# A nanobody against an acidic surface of acyl carrier protein

The nanobody covered a strongly acidic surface of the acyl carrier protein from Stutzerimonas, where loops rich in aspartate and glutamate met helices bearing hydrophobic side chains. All structures and binding effects described here were inferred by computation, and none was measured.

Target sequence: MDQAQIRHIALDALQHIAPEIDMETLRPDRLLRDEVDLDSMDWLRYIAALHQQLGVNIPEADYQLLTSIDAVVAYLHDRLQEQPRIGG

Starting nanobody sequence: EVQLVESGGGLVQPGGSLRLSCAASGFTISDYSMSWVRQAPGKGLEWIGRIKRSGVIRYNPSLQSLVTISRDNSKNTLYLQMNSLRAEDTATYYCARLGDFYHIDEVYWGQGTTVTVSS

Backbone model:
Amino acid sequence: MDQAQIRHIALDALQHIAPEIDMETLRPDRLLRDEVDLDSMDWLRYIAALHQQLGVNIPEADYQLLTSIDAVVAYLHDRLQEQPRIGG
Amino acid sequence: EVQLVESGGGLVQPGGSLRLSCAASGFTISDYSMSWVRQAPGKGLEWIGRIKRSGVIRYNPSLQSLVTISRDNSKNTLYLQMNSLRAEDTATYYCARLGDFYHIDEVYWGQGTTVTVSS
């Protein structure tokens, strides 16, 4: 799965969690804390949605790496390349 | 220092209404998601709802028709309007400041205000 596909899934999940976000004004290279109004409850739902759609379980220790949409996409891309193939 | 002080509790008859206040100090309430939670005697905590920084409000679906959350940023105060009160709404009511999405464990609680619904 390439980064463009991962980006689509990550943005779609974000819009579903917080439909009030204006996706046309979201800047993917800026701090997510500054770009969107998410609280801790929204964040946990977002993490769960990414797990459901991509099979990536993001441990709490890694939340601080997810600083922007670009960072989320890169993180997920790296994690998906680590997954075992066939029956794994 | 962060402080949250609830007020407005008391004795009210069934079918009555009550507005609770949560005065915040040490921070600006519009910078955080703010929440109301209650605990009936001998029961666990029950989430009522929250207001996010933008003003978007989320409610516990089972309570949504009974409560209204608002805030007055000029008074740094969070409100809970409760209507059509019933005996089962007897509880201690707390306001809370939630952490942001990198600090999910940083929750600050008020001391609570007690509401008793009785004839």
């Amino acid at each position: 799965m390439d980064q463009a596909q991962i980006r689509h899934i990550a943005l779609d999940a974000l819009q579903h969690i917080a439909p009030e976000i204006d996706m046309e004004t979201l800047r993917p290279d800026r701090l997510l804390r500054d770009e969107v109004d998410l609280d801790s409850m929204d964040w946990l739902r977002y993490i769960a949605a990414l797990h459901q759609q991509l099979g990536v379980n993001i441990p709490e220790a890694d939340y601080q790496l997810l600083t922007s949409i670009d960072a989320v996409v890169a993180y997920l891309h790296d994690r998906l390349q680590e997954q075992p193939r066939i029956g794994g | 220092e962060v402080q949250l002080v609830e007020s407005g509790g008391g004795l009210v008859q069934p079918g009555g209404s009550l507005r609770l206040s949560c005065a915040a100090s040490g921070f600006t309430i519009s910078d955080y998601s703010m929440s109301w939670v209650r605990q009936a005697p001998g029961k666990g905590l029950e989430w009522i709802g929250r207001i996010k920084r933008s003003g978007v409000i989320r409610y516990n679906p089972s309570l949504q028709s009974l409560v209204t959350i608002s805030r007055d940023n000029s008074k740094n105060t969070l409100y809970l309007q409760m209507n059509s009160l019933r005996a089962e709404d007897t509880a201690t009511y707390y306001c809370a400041r939630l952490g942001d999405f990198y600090h999910i464990d940083e929750v600050y609680w008020g001391q609570g205000t007690t509401v008793t619904v009785s004839s």

Residues were numbered sequentially along each chain, without an antibody numbering scheme. Of the nanobody's binding loops, CDR2 faced target Glu20, Asp37, Asp39 and Asp42, while CDR3 lay across target Arg33, Ser40, Trp43 and Tyr63. Each candidate was made by editing the best design so far.

## Flanking contacts at target Glu20 and Arg33

The first candidate carried Val56→Ile in CDR2, where valine rested against target Glu20. The edit was predicted to leave the stability of the complex essentially unchanged, and it was not kept. Isoleucine made the same contact, so its extra carbon apparently added little.

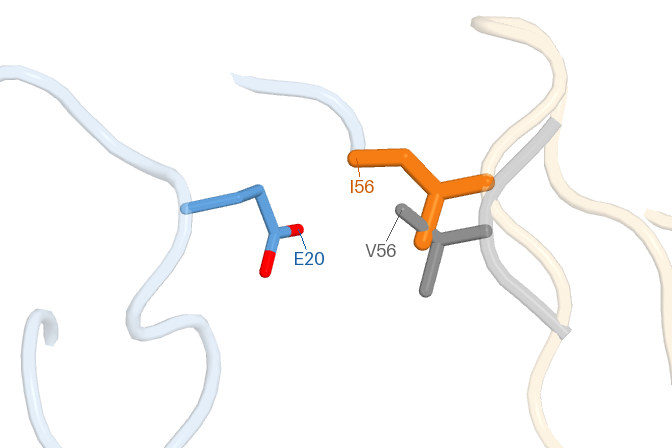
Binder Val56→Ile beside target Glu20, with the old side chain in gray, the new one in orange and the target residue in blue. Dashes in these pictures mark polar contacts in a single prediction; only those that persist from model to model count as bonds in the text.

In CDR3, His103→Glu replaced a histidine that only grazed target Arg33. This edit was predicted to stabilize the complex and was carried forward. Glutamate formed a salt bridge with that arginine, a plausible source of the gain. Nearby, binder Phe101 gained contact with target Val36 and a backbone hydrogen bond to target Leu38, and binder Tyr102 reached target Trp43.

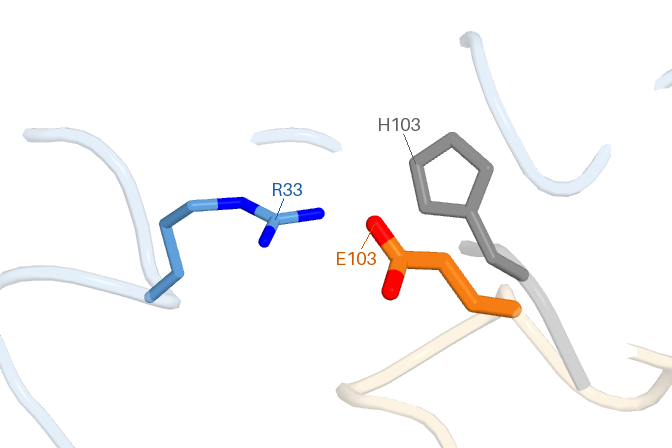
Binder His103→Glu beside target Arg33.

Phe101→Met exchanged a ring that lay against target Leu32, Arg33, Val36, Leu38 and Trp43 for a flexible chain. Predicted stability stayed about level, so phenylalanine remained. Methionine lost target Val36 and the backbone bond to Leu38 but kept the other packing. New contacts from binder Tyr102 and Ile104 may have made up the difference.

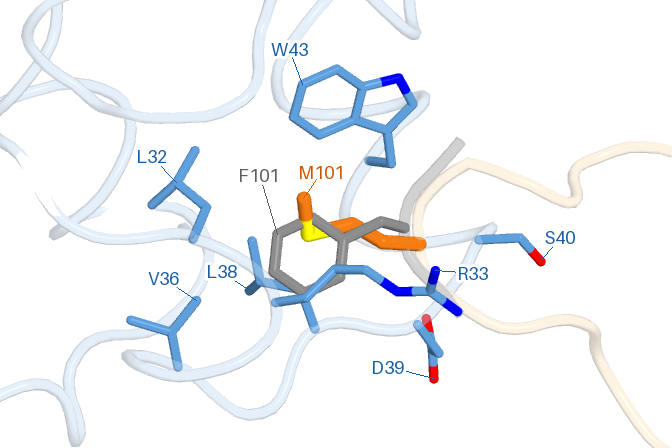
Binder Phe101→Met among target Leu32, Arg33, Val36, Leu38, Asp39, Ser40 and Trp43.

## The target segment from Asp34 to Asp42

Arg50→Asp reversed the charge of a CDR2 residue that touched target Asp39 and Met41, formed salt bridges with Asp39 and Asp42, and lay near target Arg45. It was predicted to destabilize the complex severely and was discarded. The candidate could not be placed reliably on the target, but an acid facing two aspartates would probably turn attraction into repulsion.

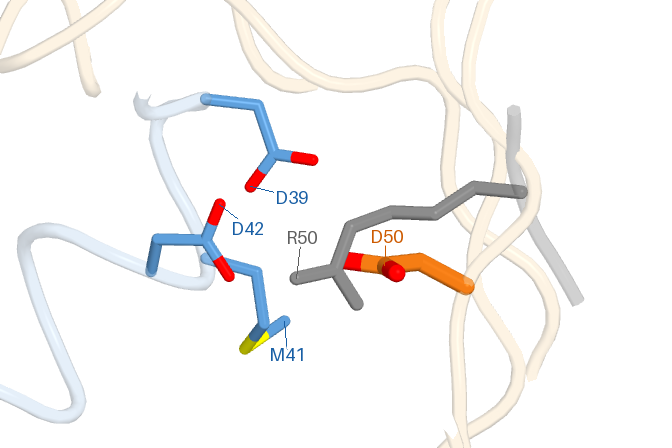
Binder Arg50→Asp with target Asp39, Met41 and Asp42.

The next candidate combined Gly99→Glu and Ile104→Val in CDR3. Glycine shared a backbone hydrogen bond with target Ser40, and isoleucine contacted target Ser40, Leu44 and Glu60. A large destabilization was predicted, with no dependable binding geometry, and neither edit was kept. Glutamate may have crowded the backbone contact, or valine may have weakened the packing, but their effects could not be separated.

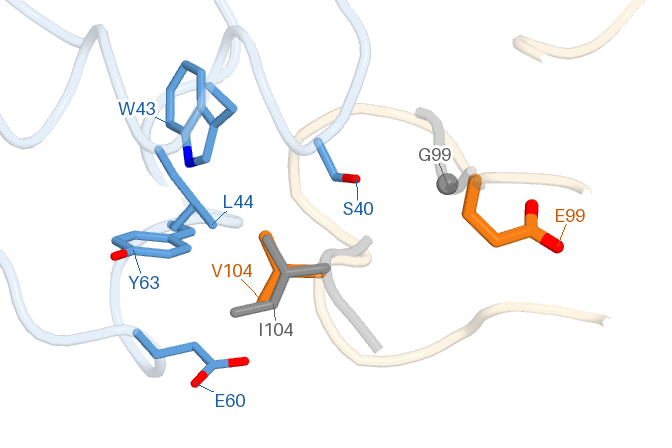
Binder Gly99→Glu and Ile104→Val with target Ser40, Trp43, Leu44, Glu60 and Tyr63.

Ser54→Trp enlarged a CDR2 residue that touched only target Asp37, hydrogen bonding to it through both backbone and side chain. The edit was predicted to stabilize the complex, and this candidate became the best design so far. Tryptophan kept the backbone bond and spread across target Asp34, Glu35, Val36 and Asp37, while binder Arg53 gained hydrogen bonds to the target backbone. These additions apparently outweighed the loss of two binder contacts, the Glu103 salt bridge and the Phe101 backbone bond.

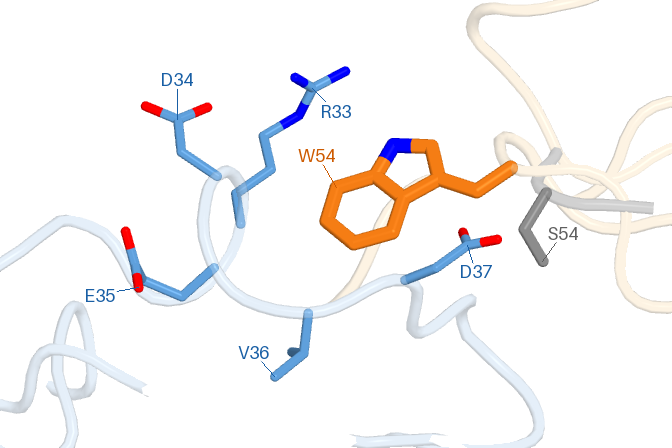
Binder Ser54→Trp with target Arg33, Asp34, Glu35, Val36 and Asp37.

Arg53→Leu and Trp54→His changed that tryptophan together with its neighbor, which formed a salt bridge with target Asp37 and hydrogen bonds to the backbone of target Arg33 and Val36. The pair was predicted to destabilize the complex greatly and was dropped. No trustworthy placement emerged. Leucine could not supply arginine's polar side-chain contacts, and histidine offered less surface than tryptophan, so either might have been responsible.

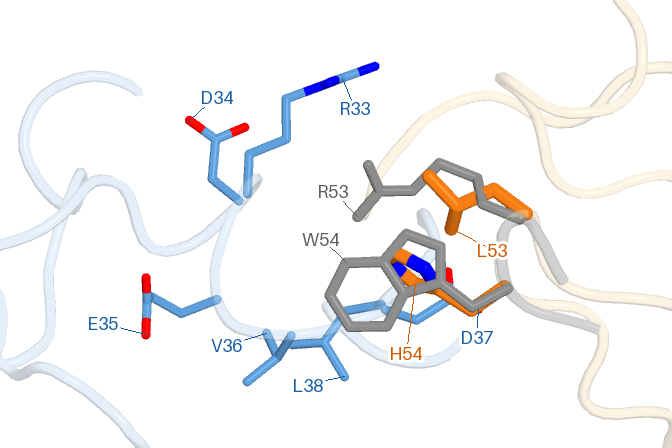
Binder Arg53→Leu and Trp54→His, overlaid on the earlier design's pose, with target Arg33 through Leu38.

Another candidate paired Arg50→Lys with Asp105→Ser. Arginine bridged target Asp39 and Asp42 and touched Met41, whereas the CDR3 aspartate sat near the like charge of target Glu60. Together the edits were predicted to stabilize the complex, and both were retained. Lysine preserved both salt bridges but lost the methionine contact, serine made no lasting contact, and binder Phe101 regained its backbone bond. Relief of charge repulsion was a reasonable explanation, although neither edit was tested alone.

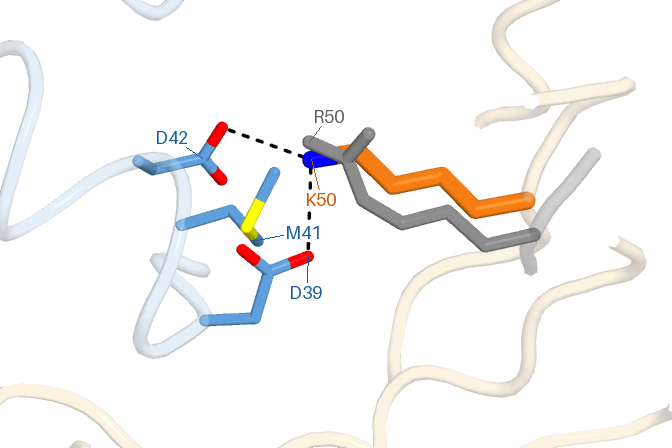
Binder Arg50→Lys with target Asp39, Met41 and Asp42.

Arg53→His and Asp100→Ala altered two charged binder residues. Arginine paired with target Asp37 and bonded to the nearby backbone, while aspartate paired with target Arg33. The prediction was a strongly destabilized complex, and the candidate was set aside. Its position on the target was too uncertain to describe. Removing two salt bridges at once may explain the result, but the share of each edit remained unknown.

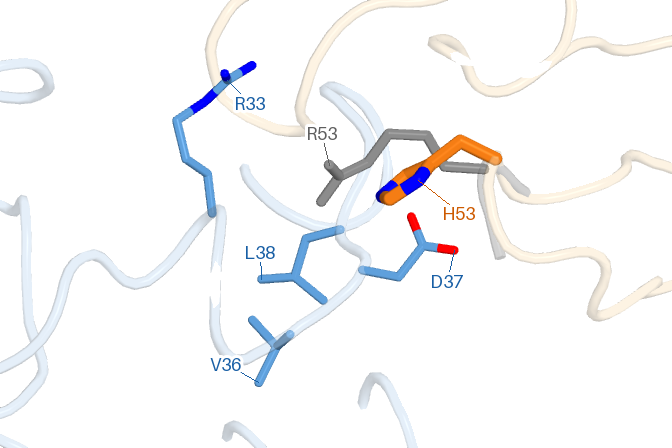
Binder Arg53→His, overlaid on the earlier design's pose, with target Arg33, Val36, Asp37 and Leu38.

## CDR3 against target Ser40 and Trp43

Phe101→Pro replaced the ring that contacted target Leu32, Arg33, Val36, Leu38 and Trp43. The edit was predicted neither to stabilize nor to destabilize the complex appreciably, and it was not adopted. Proline touched only target Leu38 and Trp43, with a backbone hydrogen bond to the latter, while binder Trp47 and Lys50 gained contact with target Met41. These contacts, or a stiffer loop, may have offset the smaller surface.

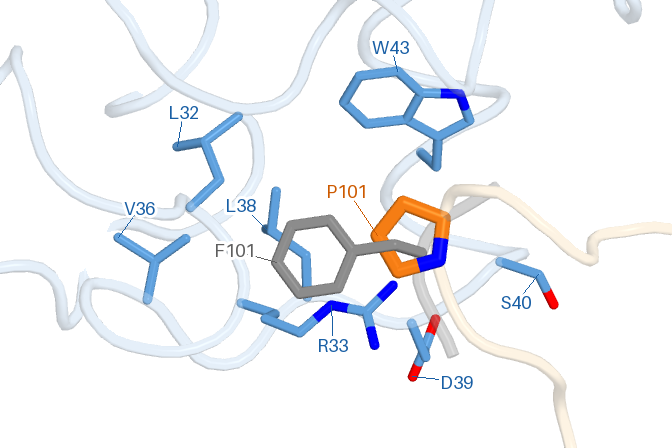
Binder Phe101→Pro among target Leu32, Arg33, Val36, Leu38, Asp39, Ser40 and Trp43.

Gly99→Thr added a branched side chain where the binder backbone hydrogen bonded to both the backbone and the side chain of target Ser40. This was predicted to destabilize the complex, so glycine stayed. Threonine kept only the bond between backbones, and binder Phe101 and Tyr102 also lost contacts, suggesting that the added bulk disturbed the loop.

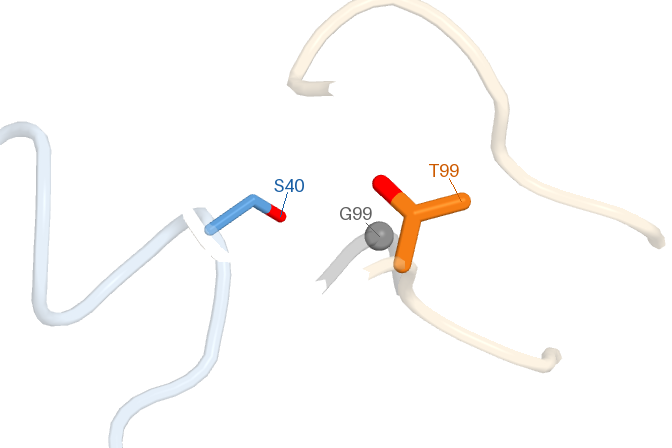
Binder Gly99→Thr beside target Ser40.

Phe101→Pro was then combined with Glu103→His. Phenylalanine still occupied the patch around target Leu38 and Trp43, while glutamate by now merely brushed target Ser40. The combination was predicted to stabilize the complex and became the best design so far. Proline rested on target Leu38 and Trp43, and histidine had no steady partner. Binder Trp47 and Lys50 reached target Met41, and binder Tyr102 traded contact with target Trp43 for a hydrogen bond to the backbone of target Leu66. Binder Asp100 lost its salt bridge.

Since proline alone had been neutral, restoring histidine appeared to matter in this setting. Glutamate may have helped while it paired with target Arg33, then become a liability near an acidic surface once that pairing was gone.

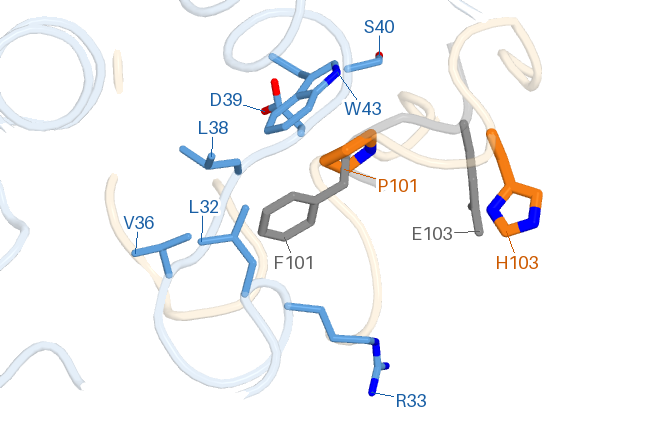
Binder Phe101→Pro and Glu103→His with target residues including Arg33, Leu38, Ser40 and Trp43.

Asp100→Gln removed the charge from a CDR3 residue now in only glancing contact with target Asp39 and Ser40. The edit was predicted to destabilize the complex and was not kept. Glutamine scarcely reached target Ser40, so its own contacts did not explain the result. Elsewhere, binder Lys50, Tyr102 and Ile104 lost packing against target Met41, Gln64 and Trp43, respectively, although the tyrosine regained target Trp43.

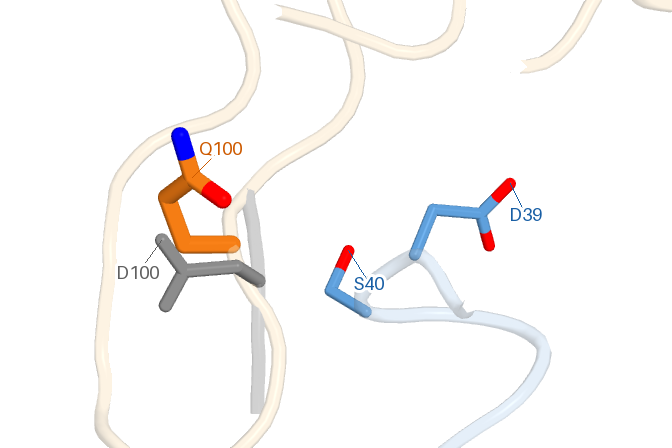
Binder Asp100→Gln beside target Asp39 and Ser40.

## Contacts around target Asp37 and Ser40

Trp54→Ser returned the starting residue to the CDR2 position that covered target Asp34 through Asp37. A large destabilization was predicted, and tryptophan was retained. Serine hydrogen bonded to target Asp37 but left the rest of that stretch uncovered, and binder Arg53 lost its bond to the backbone of target Val36. Tryptophan therefore seemed both to supply packing and to support its neighbor.

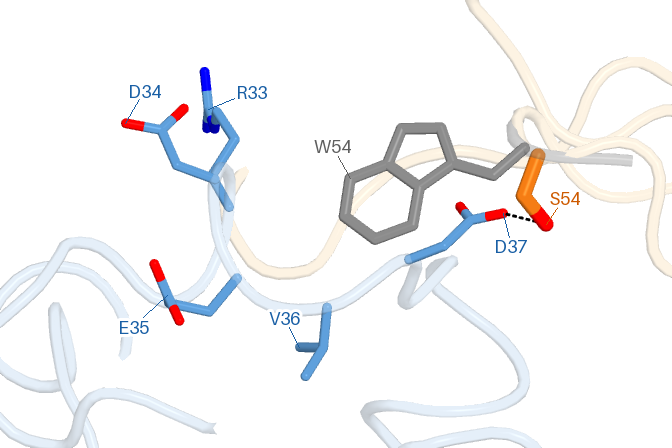
Binder Trp54→Ser with target Arg33, Asp34, Glu35, Val36 and Asp37.

Gly99→Ala added just a methyl group to the CDR3 residue whose backbone bonded to target Ser40. It was predicted to destabilize the complex, and glycine again remained. Alanine preserved those hydrogen bonds, but binder Ile104 lost contact with target Trp43. Taken with the threonine result, this suggested that the loop needed glycine's small size or backbone freedom.

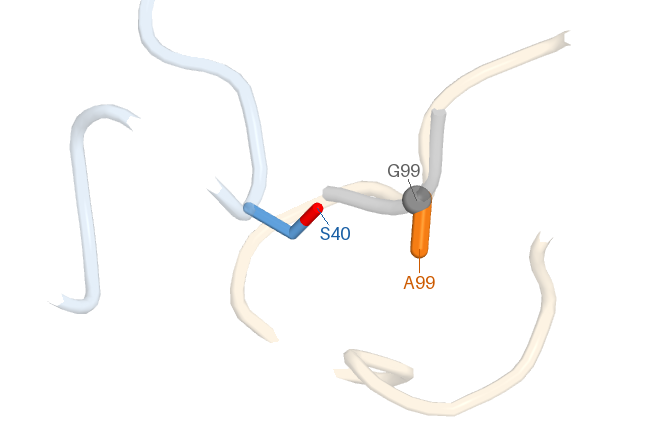
Binder Gly99→Ala beside target Ser40.

Trp54→Tyr substituted another aromatic residue for the one lying across target Asp34 through Asp37. The edit was predicted to destabilize the complex sharply and was rejected. Tyrosine kept only the packing and backbone hydrogen bond at target Asp37. An aromatic ring alone was evidently insufficient, and the breadth and shape of tryptophan's fused rings probably mattered.

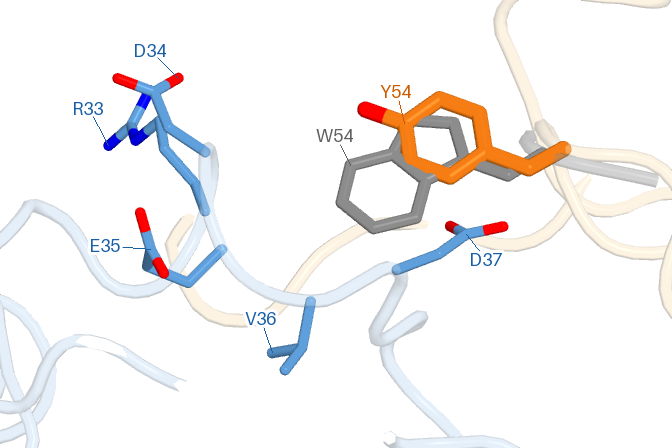
Binder Trp54→Tyr with target Arg33, Asp34, Glu35, Val36 and Asp37.

## The interface as a whole

The best design overall was the candidate that combined Phe101→Pro with Glu103→His. It differed from the start by Arg50→Lys, Ser54→Trp, Phe101→Pro and Asp105→Ser. Its interface was modelled with confidence, and its complex was predicted to be far more stable than the starting one.

Its sequence was: EVQLVESGGGLVQPGGSLRLSCAASGFTISDYSMSWVRQAPGKGLEWIGKIKRWGVIRYNPSLQSLVTISRDNSKNTLYLQMNSLRAEDTATYYCARLGDPYHISEVYWGQGTTVTVSS

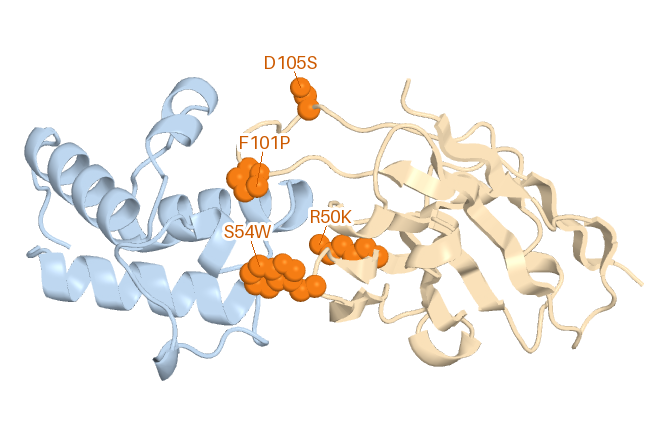
The whole final complex, with the target in pale blue, the binder in pale orange and the side chains that differ from the start as orange spheres.

The predictions favored a positively charged CDR2 against the target's acids. Binder Lys50 paired with target Asp39 and Asp42, binder Arg53 with target Asp37, and the unedited binder Lys52 and Arg58 with target Glu20. At binder position 54 they favored tryptophan, which covered target Asp34 through Asp37 as serine and tyrosine did not.

In CDR3 they favored glycine at position 99, with its backbone bonded to target Ser40, and aspartate over glutamine at position 100. Position 101 accepted phenylalanine, methionine or proline against target Leu38 and Trp43, while binder Tyr102 and Ile104 packed around target Tyr63. They argued against an acid at binder position 50, a side chain at 99 and a smaller residue at 54. More tentatively, because the evidence came from paired edits, they also disfavored replacing binder Arg53 or leaving unpaired acids at binder positions 103 and 105.